Optimising a nanobody against an OsmC-like protein, one trial at a time

The target is an OsmC-like protein from bacteria.

Target sequence: MPAIFGEVVSSVADIVSVMKKHGDAVRGTYRARYHFDTESSGYYTTPILERPASMQANEPGVVYPWEQIFTAAAVCAGSDYPMLAAHEGIDLQSIDFVVEGVFDPRGEFDEMDGLEAPVDARHCFLSLHLCATLRSSASLVALEKLHERAIAYNMVLGALRGIPMTSELVVSLGMKDGSTLRDPSPLDRPWTRRASLPQM

Starting nanobody, numbered sequentially along the chain like the target: EVQLVESGGGVVQPGGSLRLSCVASRIISSLNIMAWYRQTPGNQRDWLATILQAGATDYADSVKGRFTVSRDNAKNTVYLQMNSLRPEDTALYYCRDLFTMYWGQGTLVTVSS

Everything below about structure or binding comes from computed models; nothing was measured in a laboratory.

Trial 1 made two mutations to the starting design, which served as the first reference: Arg26→Val in CDR1 and Gln53→Tyr in CDR2. Predicted affinity fell, and the reference was kept. In the reference, the binder's Arg26 lay against target Leu49, though near the like-charged Arg51. Gln53 touched Gly28, and its side chain hydrogen-bonded to the backbone of Thr29. The model found no reliable placement for either new side chain. Tyrosine may be too bulky to replace glutamine beside Gly28, but the pair doesn't show which mutation did the damage.

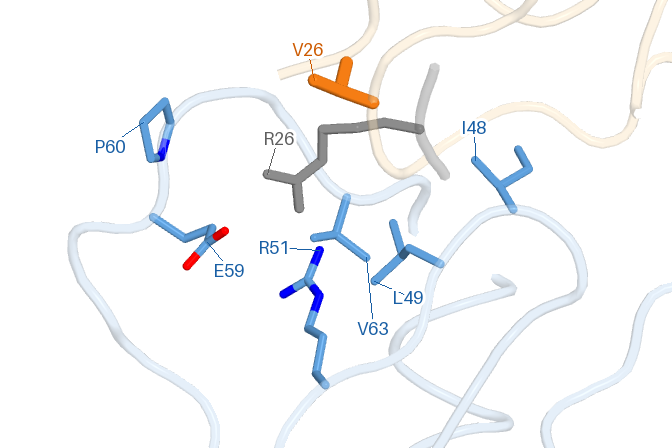
Trial 1, Arg26→Val, with the old side chain in gray, the new one in orange and target residues including Leu49, Arg51 and Val63 in blue. The close-ups each come from a single predicted structure, whose polar contacts are dashed; the text counts only contacts that most of the models share.

Trial 2 paired Asp58→Tyr in CDR2 with Met101→Tyr in CDR3. The double mutant was predicted to bind far more weakly, so the reference stood. Asp58 had formed a salt bridge with target Lys21, while Met101 had rested against Ser11. Neither tyrosine could be placed with confidence. A plausible reason for part of the loss is charge: tyrosine is neutral at ordinary pH and can't replace aspartate's salt bridge to a lysine. The contribution of Met101→Tyr can't be separated out.

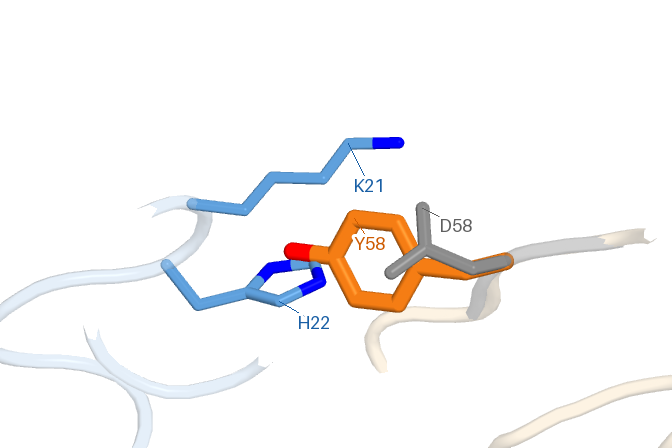
Trial 2, Asp58→Tyr, shown with target residues Lys21 and His22.

Trial 3 tested a single mutation, Ser29→Leu, in CDR1. The modelled interface deteriorated plainly, and the reference was retained. Ser29 had made only slight contact with target Tyr30 and Ile48, so there was little to lose directly. The model gave no trustworthy position for Leu29. Leucine is larger than serine and has no polar group, which may suit this spot poorly, but the contacts alone don't explain the drop.

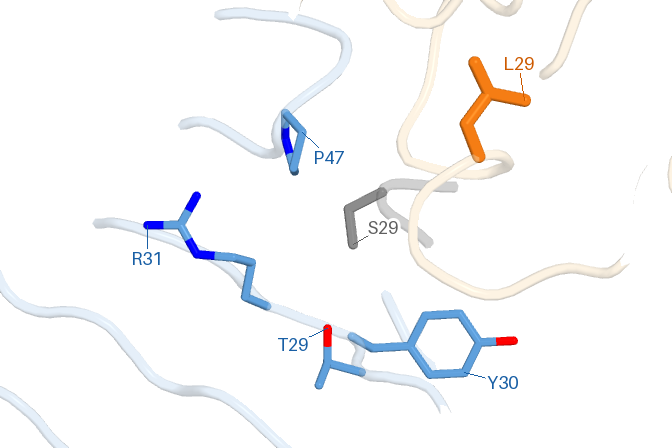
Trial 3, Ser29→Leu, shown with target residues Thr29, Tyr30, Arg31 and Pro47.

Trial 4 combined Asn32→Gly in CDR1 with Leu52→Ser in CDR2. Predicted affinity fell sharply, leaving the reference in place. The side chain of Asn32 had hydrogen-bonded to the backbone of target Val26 and touched Phe103. Leu52 had sat against His22, Ala25 and Val26. Neither replacement had a dependable modelled position. Both mutations shrink the side chain: glycine has none to offer, and serine is smaller and more polar than leucine. Lost contact area is therefore a likely cause, though the two effects can't be told apart.

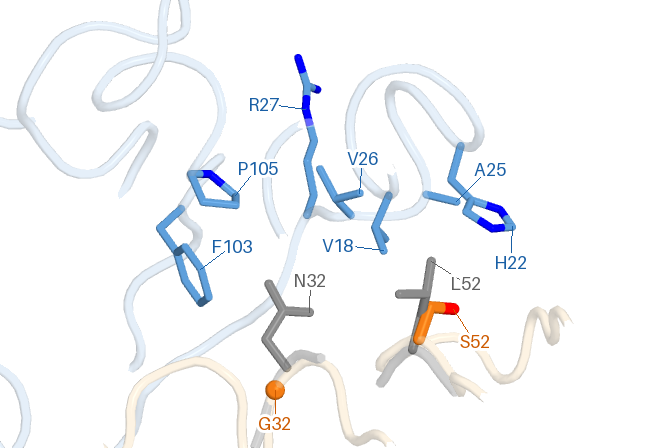
Trial 4, Asn32→Gly and Leu52→Ser, shown with target residues including His22, Ala25, Val26 and Phe103.

Trial 5 introduced Ala56→Thr and Asp58→Ile, both in CDR2. This pair was also predicted to impair binding severely, and the reference didn't change. Ala56 had only grazed target His22, whereas Asp58 held the salt bridge with Lys21. The model couldn't settle either new residue. Isoleucine carries no charge, so it can't pair with the lysine. That makes Asp58→Ile the likelier culprit, but the trial doesn't prove it.

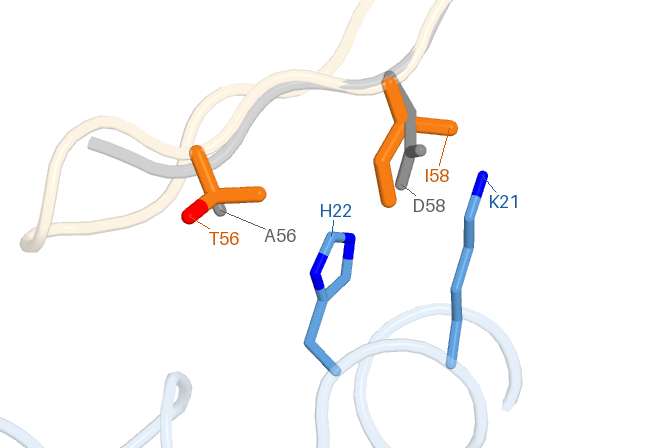
Trial 5, Ala56→Thr and Asp58→Ile, shown with target residues Lys21 and His22.

Trial 6 changed Ile27→Trp in CDR1. Predicted affinity stayed about level, so the mutation wasn't carried forward. Ile27 had touched target Val62 and Val63; Trp27 lay against Pro47 instead, and the whole binder shifted. Ser29 gained a hydrogen bond to Glu67, while Arg26 lost Leu49 and Asn32 lost its bond to the backbone of Val26. The large aromatic ring found a new hydrophobic partner, but gains and losses seem to have roughly cancelled.

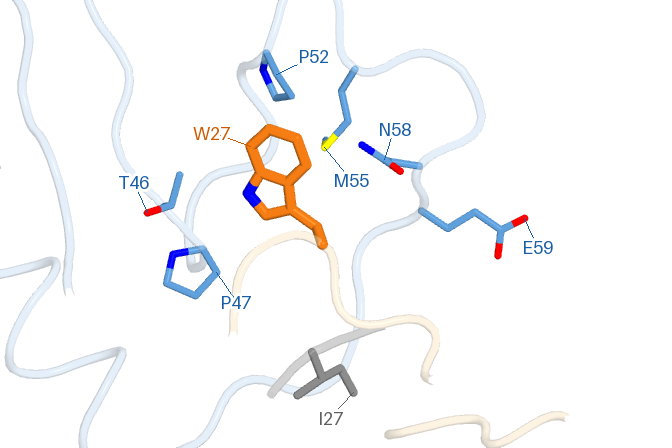
Trial 6, Ile27→Trp, shown with target residues including Pro47, Pro52, Met55 and Glu59.

Trial 7 made Asn32→Phe in CDR1 and Leu52→Ile in CDR2. The outcome was again about even, and the reference remained. Phe32 contacted target Tyr64, Trp66, Phe103 and Pro105, and its own backbone hydrogen-bonded to Tyr64. It gave up the side-chain bond that Asn32 had made to the backbone of Val26. Ile52 kept all of leucine's contacts. Elsewhere, Asp97 gained a hydrogen bond to Tyr64, and Arg26 lost Leu49. Phenylalanine suits an aromatic patch but has no polar group, which may be why the extra contact brought no net benefit.

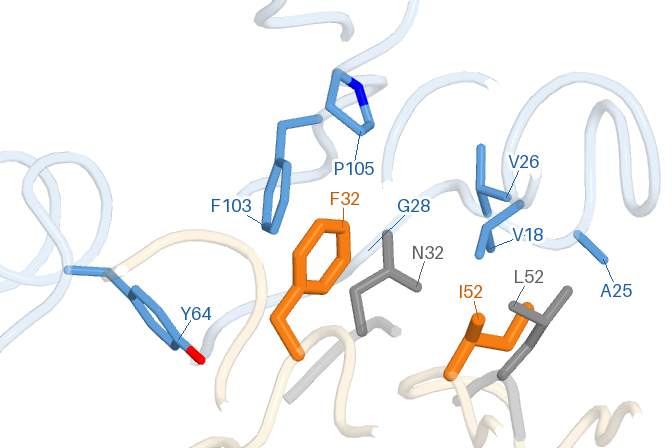
Trial 7, Asn32→Phe and Leu52→Ile, shown with target residues including Val26, Tyr64, Phe103 and Pro105.

Trial 8 paired Arg26→Lys in CDR1 with Thr100→Ala in CDR3. There was no real change in predicted affinity, and neither mutation was kept. Lys26 lost Leu49 and only brushed target Val62. Ala100 retained just a faint touch on Tyr64, where Thr100 had made fuller contact. Asp97 gained a hydrogen bond to Tyr64, while Ile27 lost Val62. Since the result held level, the original side chains at 26 and 100 were probably contributing little, unless one change offset the other.

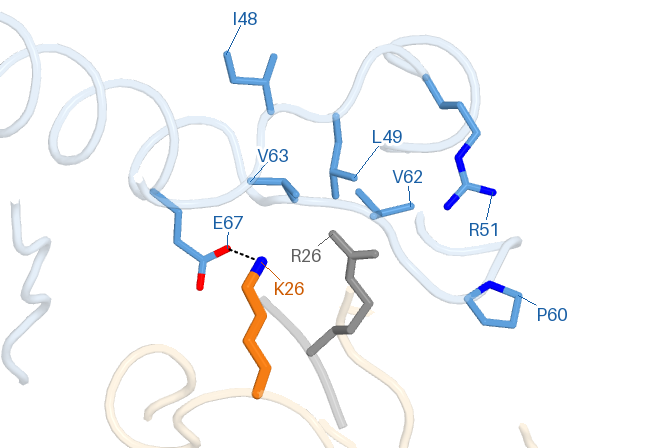
Trial 8, Arg26→Lys, shown with target residues including Leu49, Arg51, Val62 and Glu67.

Trial 9 returned to position 32 in CDR1 with Asn32→Tyr alone. The modelled interface improved plainly, and this design became the new reference. Tyr32 kept the side-chain hydrogen bond to the backbone of target Val26. It also reached Tyr64, Trp66, Phe103 and Pro105, and its backbone bonded to Tyr64. The pose shifted, bringing Arg96 against Ser11 and Asp97 into contact with Tyr64, including a hydrogen bond, while Arg26 lost Leu49. Tyrosine is both aromatic and polar, so it probably suits this site by combining the ring contacts with the bond asparagine already made.

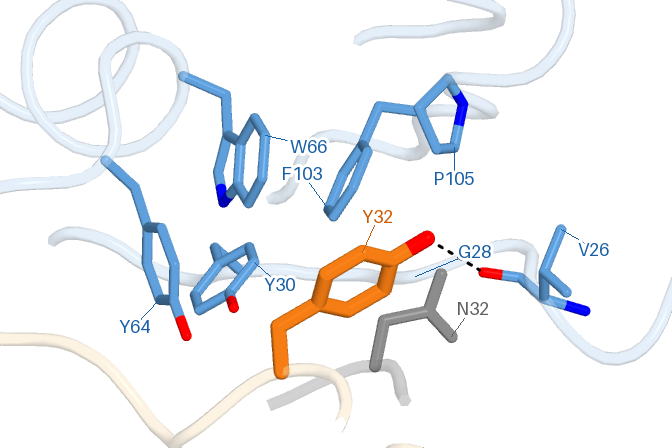
Trial 9, Asn32→Tyr, shown with target residues including Val26, Tyr64, Trp66 and Phe103.

Trial 10 reversed that change with Tyr32→Asn and added Met101→Leu in CDR3. The result was predicted to bind much more weakly, and the reference kept Tyr32 and Met101. Asn32 held its bond to the backbone of target Val26 and its contact with Phe103, but lost Tyr64, Trp66 and Pro105. Leu101 moved from Ser11 to Val8. In the shifted pose, Arg96 lost its salt bridge with Asp14, and Asp97 its bond to Tyr64. Losing the aromatic ring likely mattered, but Met101→Leu may have added to the harm.

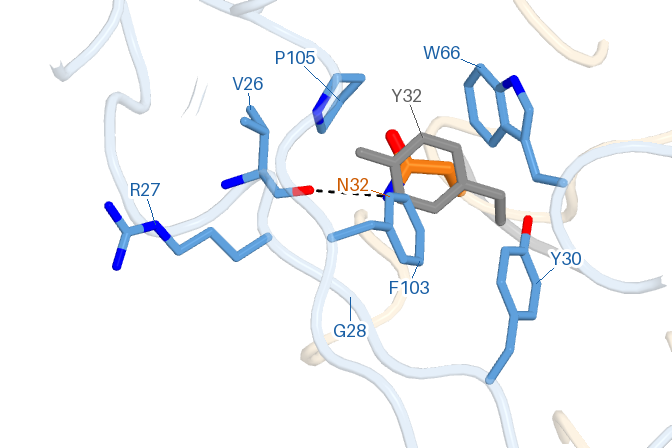
Trial 10, Tyr32→Asn, shown with target residues including Val26, Trp66, Phe103 and Pro105.

Trial 11 combined Ile33→Val in CDR1 with Leu98→Trp in CDR3. Predicted affinity dropped sharply, and the reference was unchanged. Ile33 had lain against target Val18 and Val26; the smaller Val33 made no lasting contact. Trp98 kept Ile15 and Val18, added Met19, and formed a backbone hydrogen bond to Ser10. Even so, Tyr32 lost Trp66, Tyr37 lost a bond to Asp14, and Arg96 lost Ser11. One reading is that the bulky tryptophan disturbed its neighbours, but the two mutations weren't separated.

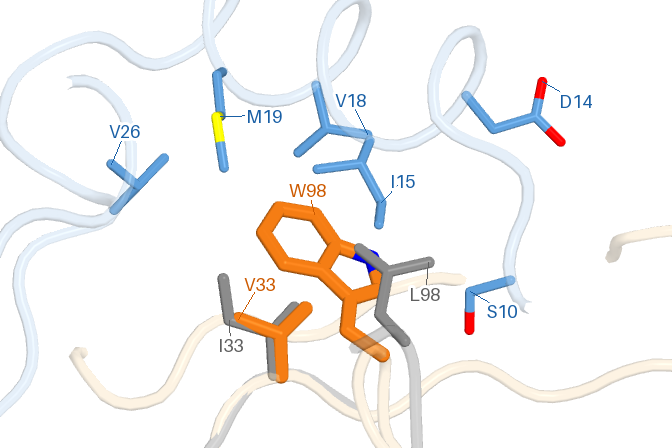
Trial 11, Ile33→Val and Leu98→Trp, shown with target residues including Asp14, Ile15, Val18 and Val26.

Trial 12 tried Ala54→Val in CDR2 by itself. Predicted affinity was essentially unchanged, so the reference retained Ala54. The alanine had no steady contact with the target, and Val54 only skimmed Ala25 and Arg27. Valine is just slightly larger, and so faint a contact would be expected to count for little.

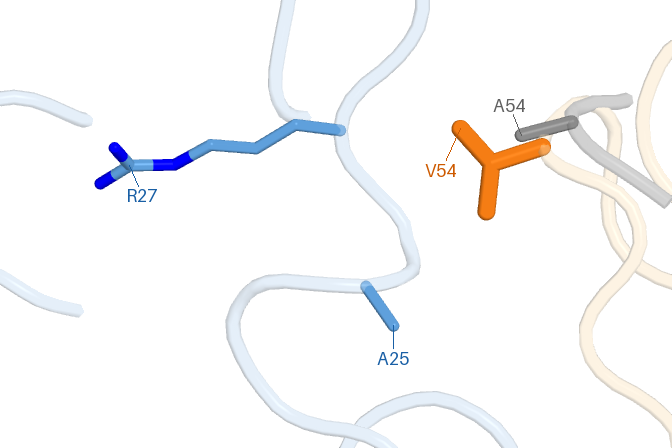
Trial 12, Ala54→Val, shown with target residues Ala25 and Arg27.

Trial 13 repeated Ala54→Val and added Thr100→Arg in CDR3. The design was predicted to bind far more tightly and became the new reference, carrying both mutations. Thr100 had only rested against target Tyr64. Arg100 kept that contact, hydrogen-bonded to Tyr64 and to the backbone of Val62, and formed a salt bridge with Glu67. Asp58 also reached His22, while Tyr37 lost Asp14, Arg96 lost Ser11 and Asp97 no longer lay against Tyr64. Because Ala54→Val had done almost nothing alone, the gain most likely came from Arg100, whose positive charge suits Glu67.

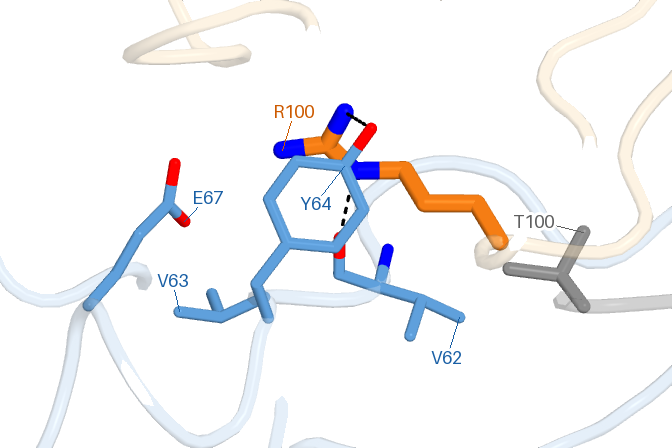
Trial 13, Thr100→Arg, shown with target residues Val62, Val63, Tyr64 and Glu67.

Trial 14 changed Ala56→Asn in CDR2. The prediction hardly moved, and Ala56 stayed in the reference. Ala56 made no steady contact here, and Asn56 merely grazed target Ala25. The added polar group found no modelled hydrogen bond, which fits the flat result.

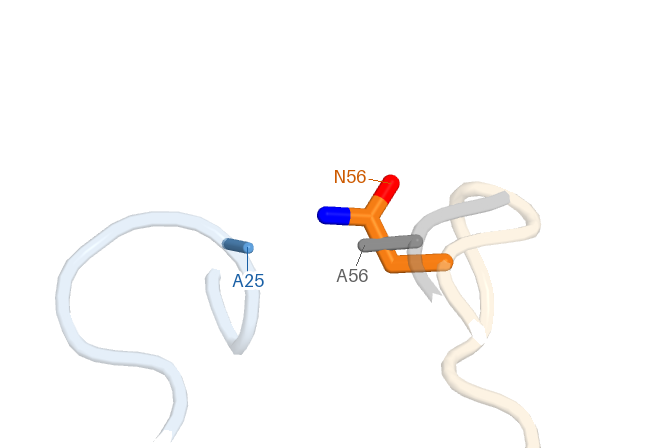
Trial 14, Ala56→Asn, shown with target residue Ala25.

Trial 15 joined Ser29→Asp in CDR1 with Ala56→Val in CDR2. The pair was predicted to improve binding plainly, and both mutations entered the new reference. Ser29 had hydrogen-bonded to target Tyr30 and Glu67. Asp29 kept the bond to Tyr30 and rested against Tyr30 and Pro47, but sat near Glu67, which has the same charge. Val56 lightly touched His22 and Ala25, and Leu98 gained contact with Asp14. The contacts don't clearly account for the gain, and it can't be assigned to either mutation.

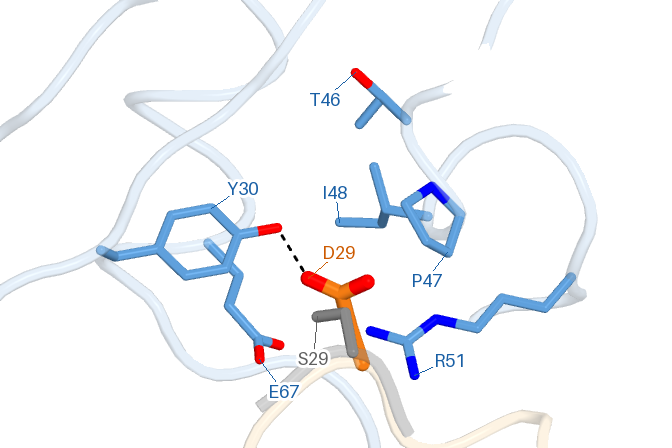
Trial 15, Ser29→Asp, shown with target residues including Tyr30, Pro47, Arg51 and Glu67.

Trial 16 tested Arg96→Gly in CDR3. The modelled interface deteriorated, and Arg96 was retained. The arginine had formed a salt bridge with target Asp14 and a hydrogen bond to Ser11; Gly96 made no steady contact. Nearby, Leu98 lost Asp14, Met101 lost Ser11 and Trp103 lost its hydrogen bond to Glu7. Glycine has no charged side chain to pair with Asp14, which probably explains much of the loss.

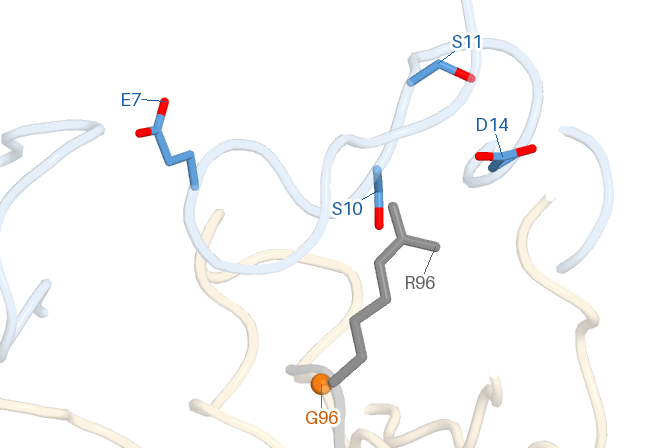
Trial 16, Arg96→Gly, shown with target residues Glu7, Ser10, Ser11 and Asp14.

Trial 17 made Leu52→Ser in CDR2 together with Arg96→Tyr in CDR3. Predicted affinity fell steeply, and the reference stayed put. Ser52 hydrogen-bonded to the backbone of target Ala25 but lost leucine's contacts with His22 and Val26. Tyr96 had no steady contact, so the Asp14 salt bridge was gone. Asp58 no longer lay against Lys21 or His22, and Phe99 lost Tyr64. Serine's new bond evidently didn't make up for these losses, though the share due to each mutation is unknown.

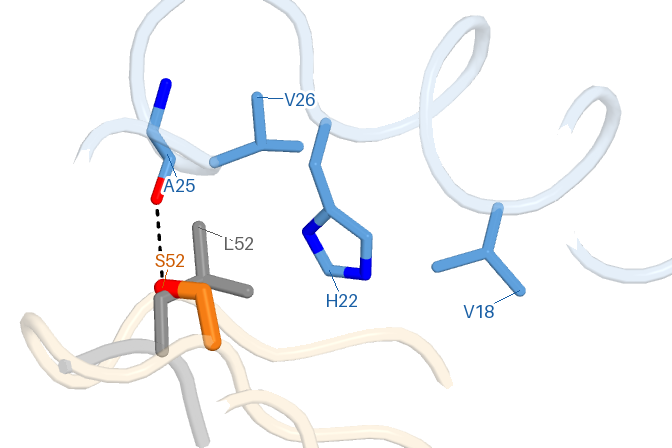
Trial 17, Leu52→Ser, shown with target residues Val18, His22, Ala25 and Val26.

Trial 18 replaced the newer CDR3 arginine: Arg100→Ile. The variant was predicted to bind far more weakly, and the reference kept Arg100. Ile100 held no steady contact, losing the salt bridge with target Glu67 and the hydrogen bonds to Tyr64 and the backbone of Val62. Ser30 lost its bond to Glu67, Leu52 lost Val26 and Arg96 lost contact with Asp14, while Asp97 came to rest against Tyr64. Isoleucine is uncharged and can't hydrogen-bond through its side chain, so it is a poor stand-in for arginine here.

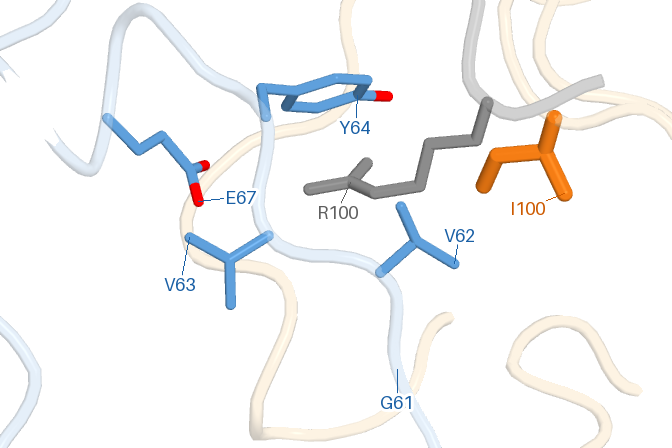
Trial 18, Arg100→Ile, shown with target residues including Val62, Tyr64 and Glu67.

The best design overall was the one from trial 15. It carries Ser29→Asp, Asn32→Tyr, Ala54→Val, Ala56→Val and Thr100→Arg, and its predicted affinity is far above that of the starting nanobody.

Final nanobody: EVQLVESGGGVVQPGGSLRLSCVASRIIDSLYIMAWYRQTPGNQRDWLATILQVGVTDYADSVKGRFTVSRDNAKNTVYLQMNSLRPEDTALYYCRDLFRMYWGQGTLVTVSS

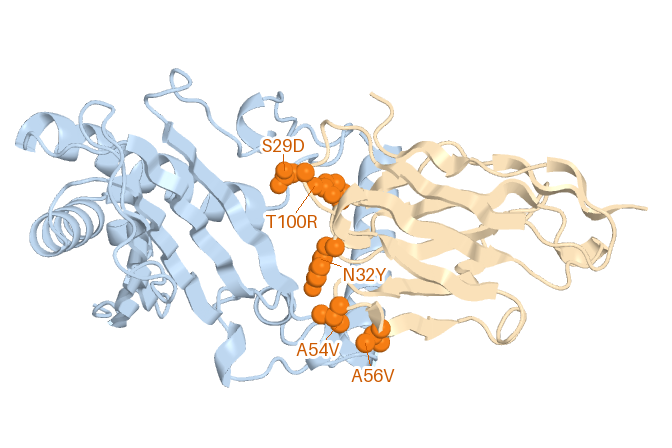
The whole final complex, with the target in pale blue, the binder in pale orange and the side chains that differ from the start as orange spheres.

What does this target want from a binder? The predictions most clearly favor two features. Position 32 should be aromatic with a polar group: tyrosine reaches Tyr64, Trp66, Phe103 and Pro105 while still bonding to the backbone of Val26. Phenylalanine, tested only alongside Leu52→Ile, brought no gain. Position 100 should be arginine, to meet Glu67, Tyr64 and Val62. Alanine there made little difference to the early design, but isoleucine was very costly once arginine was in place.

Position 96 also favors a positive charge, opposite Asp14. Position 58 appears to need a negative one for Lys21, though both of its replacements were tested in pairs. Position 52 seems to want a medium-sized hydrophobic side chain against His22, Ala25 and Val26: isoleucine was tolerated in a pair, while serine appeared in two pairs that both did badly. Ile33, Leu98 and Met101 are best left alone for now, since every change there came in a poor pair. Phe99 touches several hydrophobic target residues but was never varied.

At position 29, leucine is best avoided. Aspartate arrived with Val56 in an improved design, so its own value is unproven. Positions 54 and 56 touch the target only lightly, and changes there mattered little when tested alone. Overall, the predictions favor matching charges to Glu67, Asp14 and Lys21 and keeping the hydrophobic contacts filled, and they warn against trading either for small or uncharged side chains.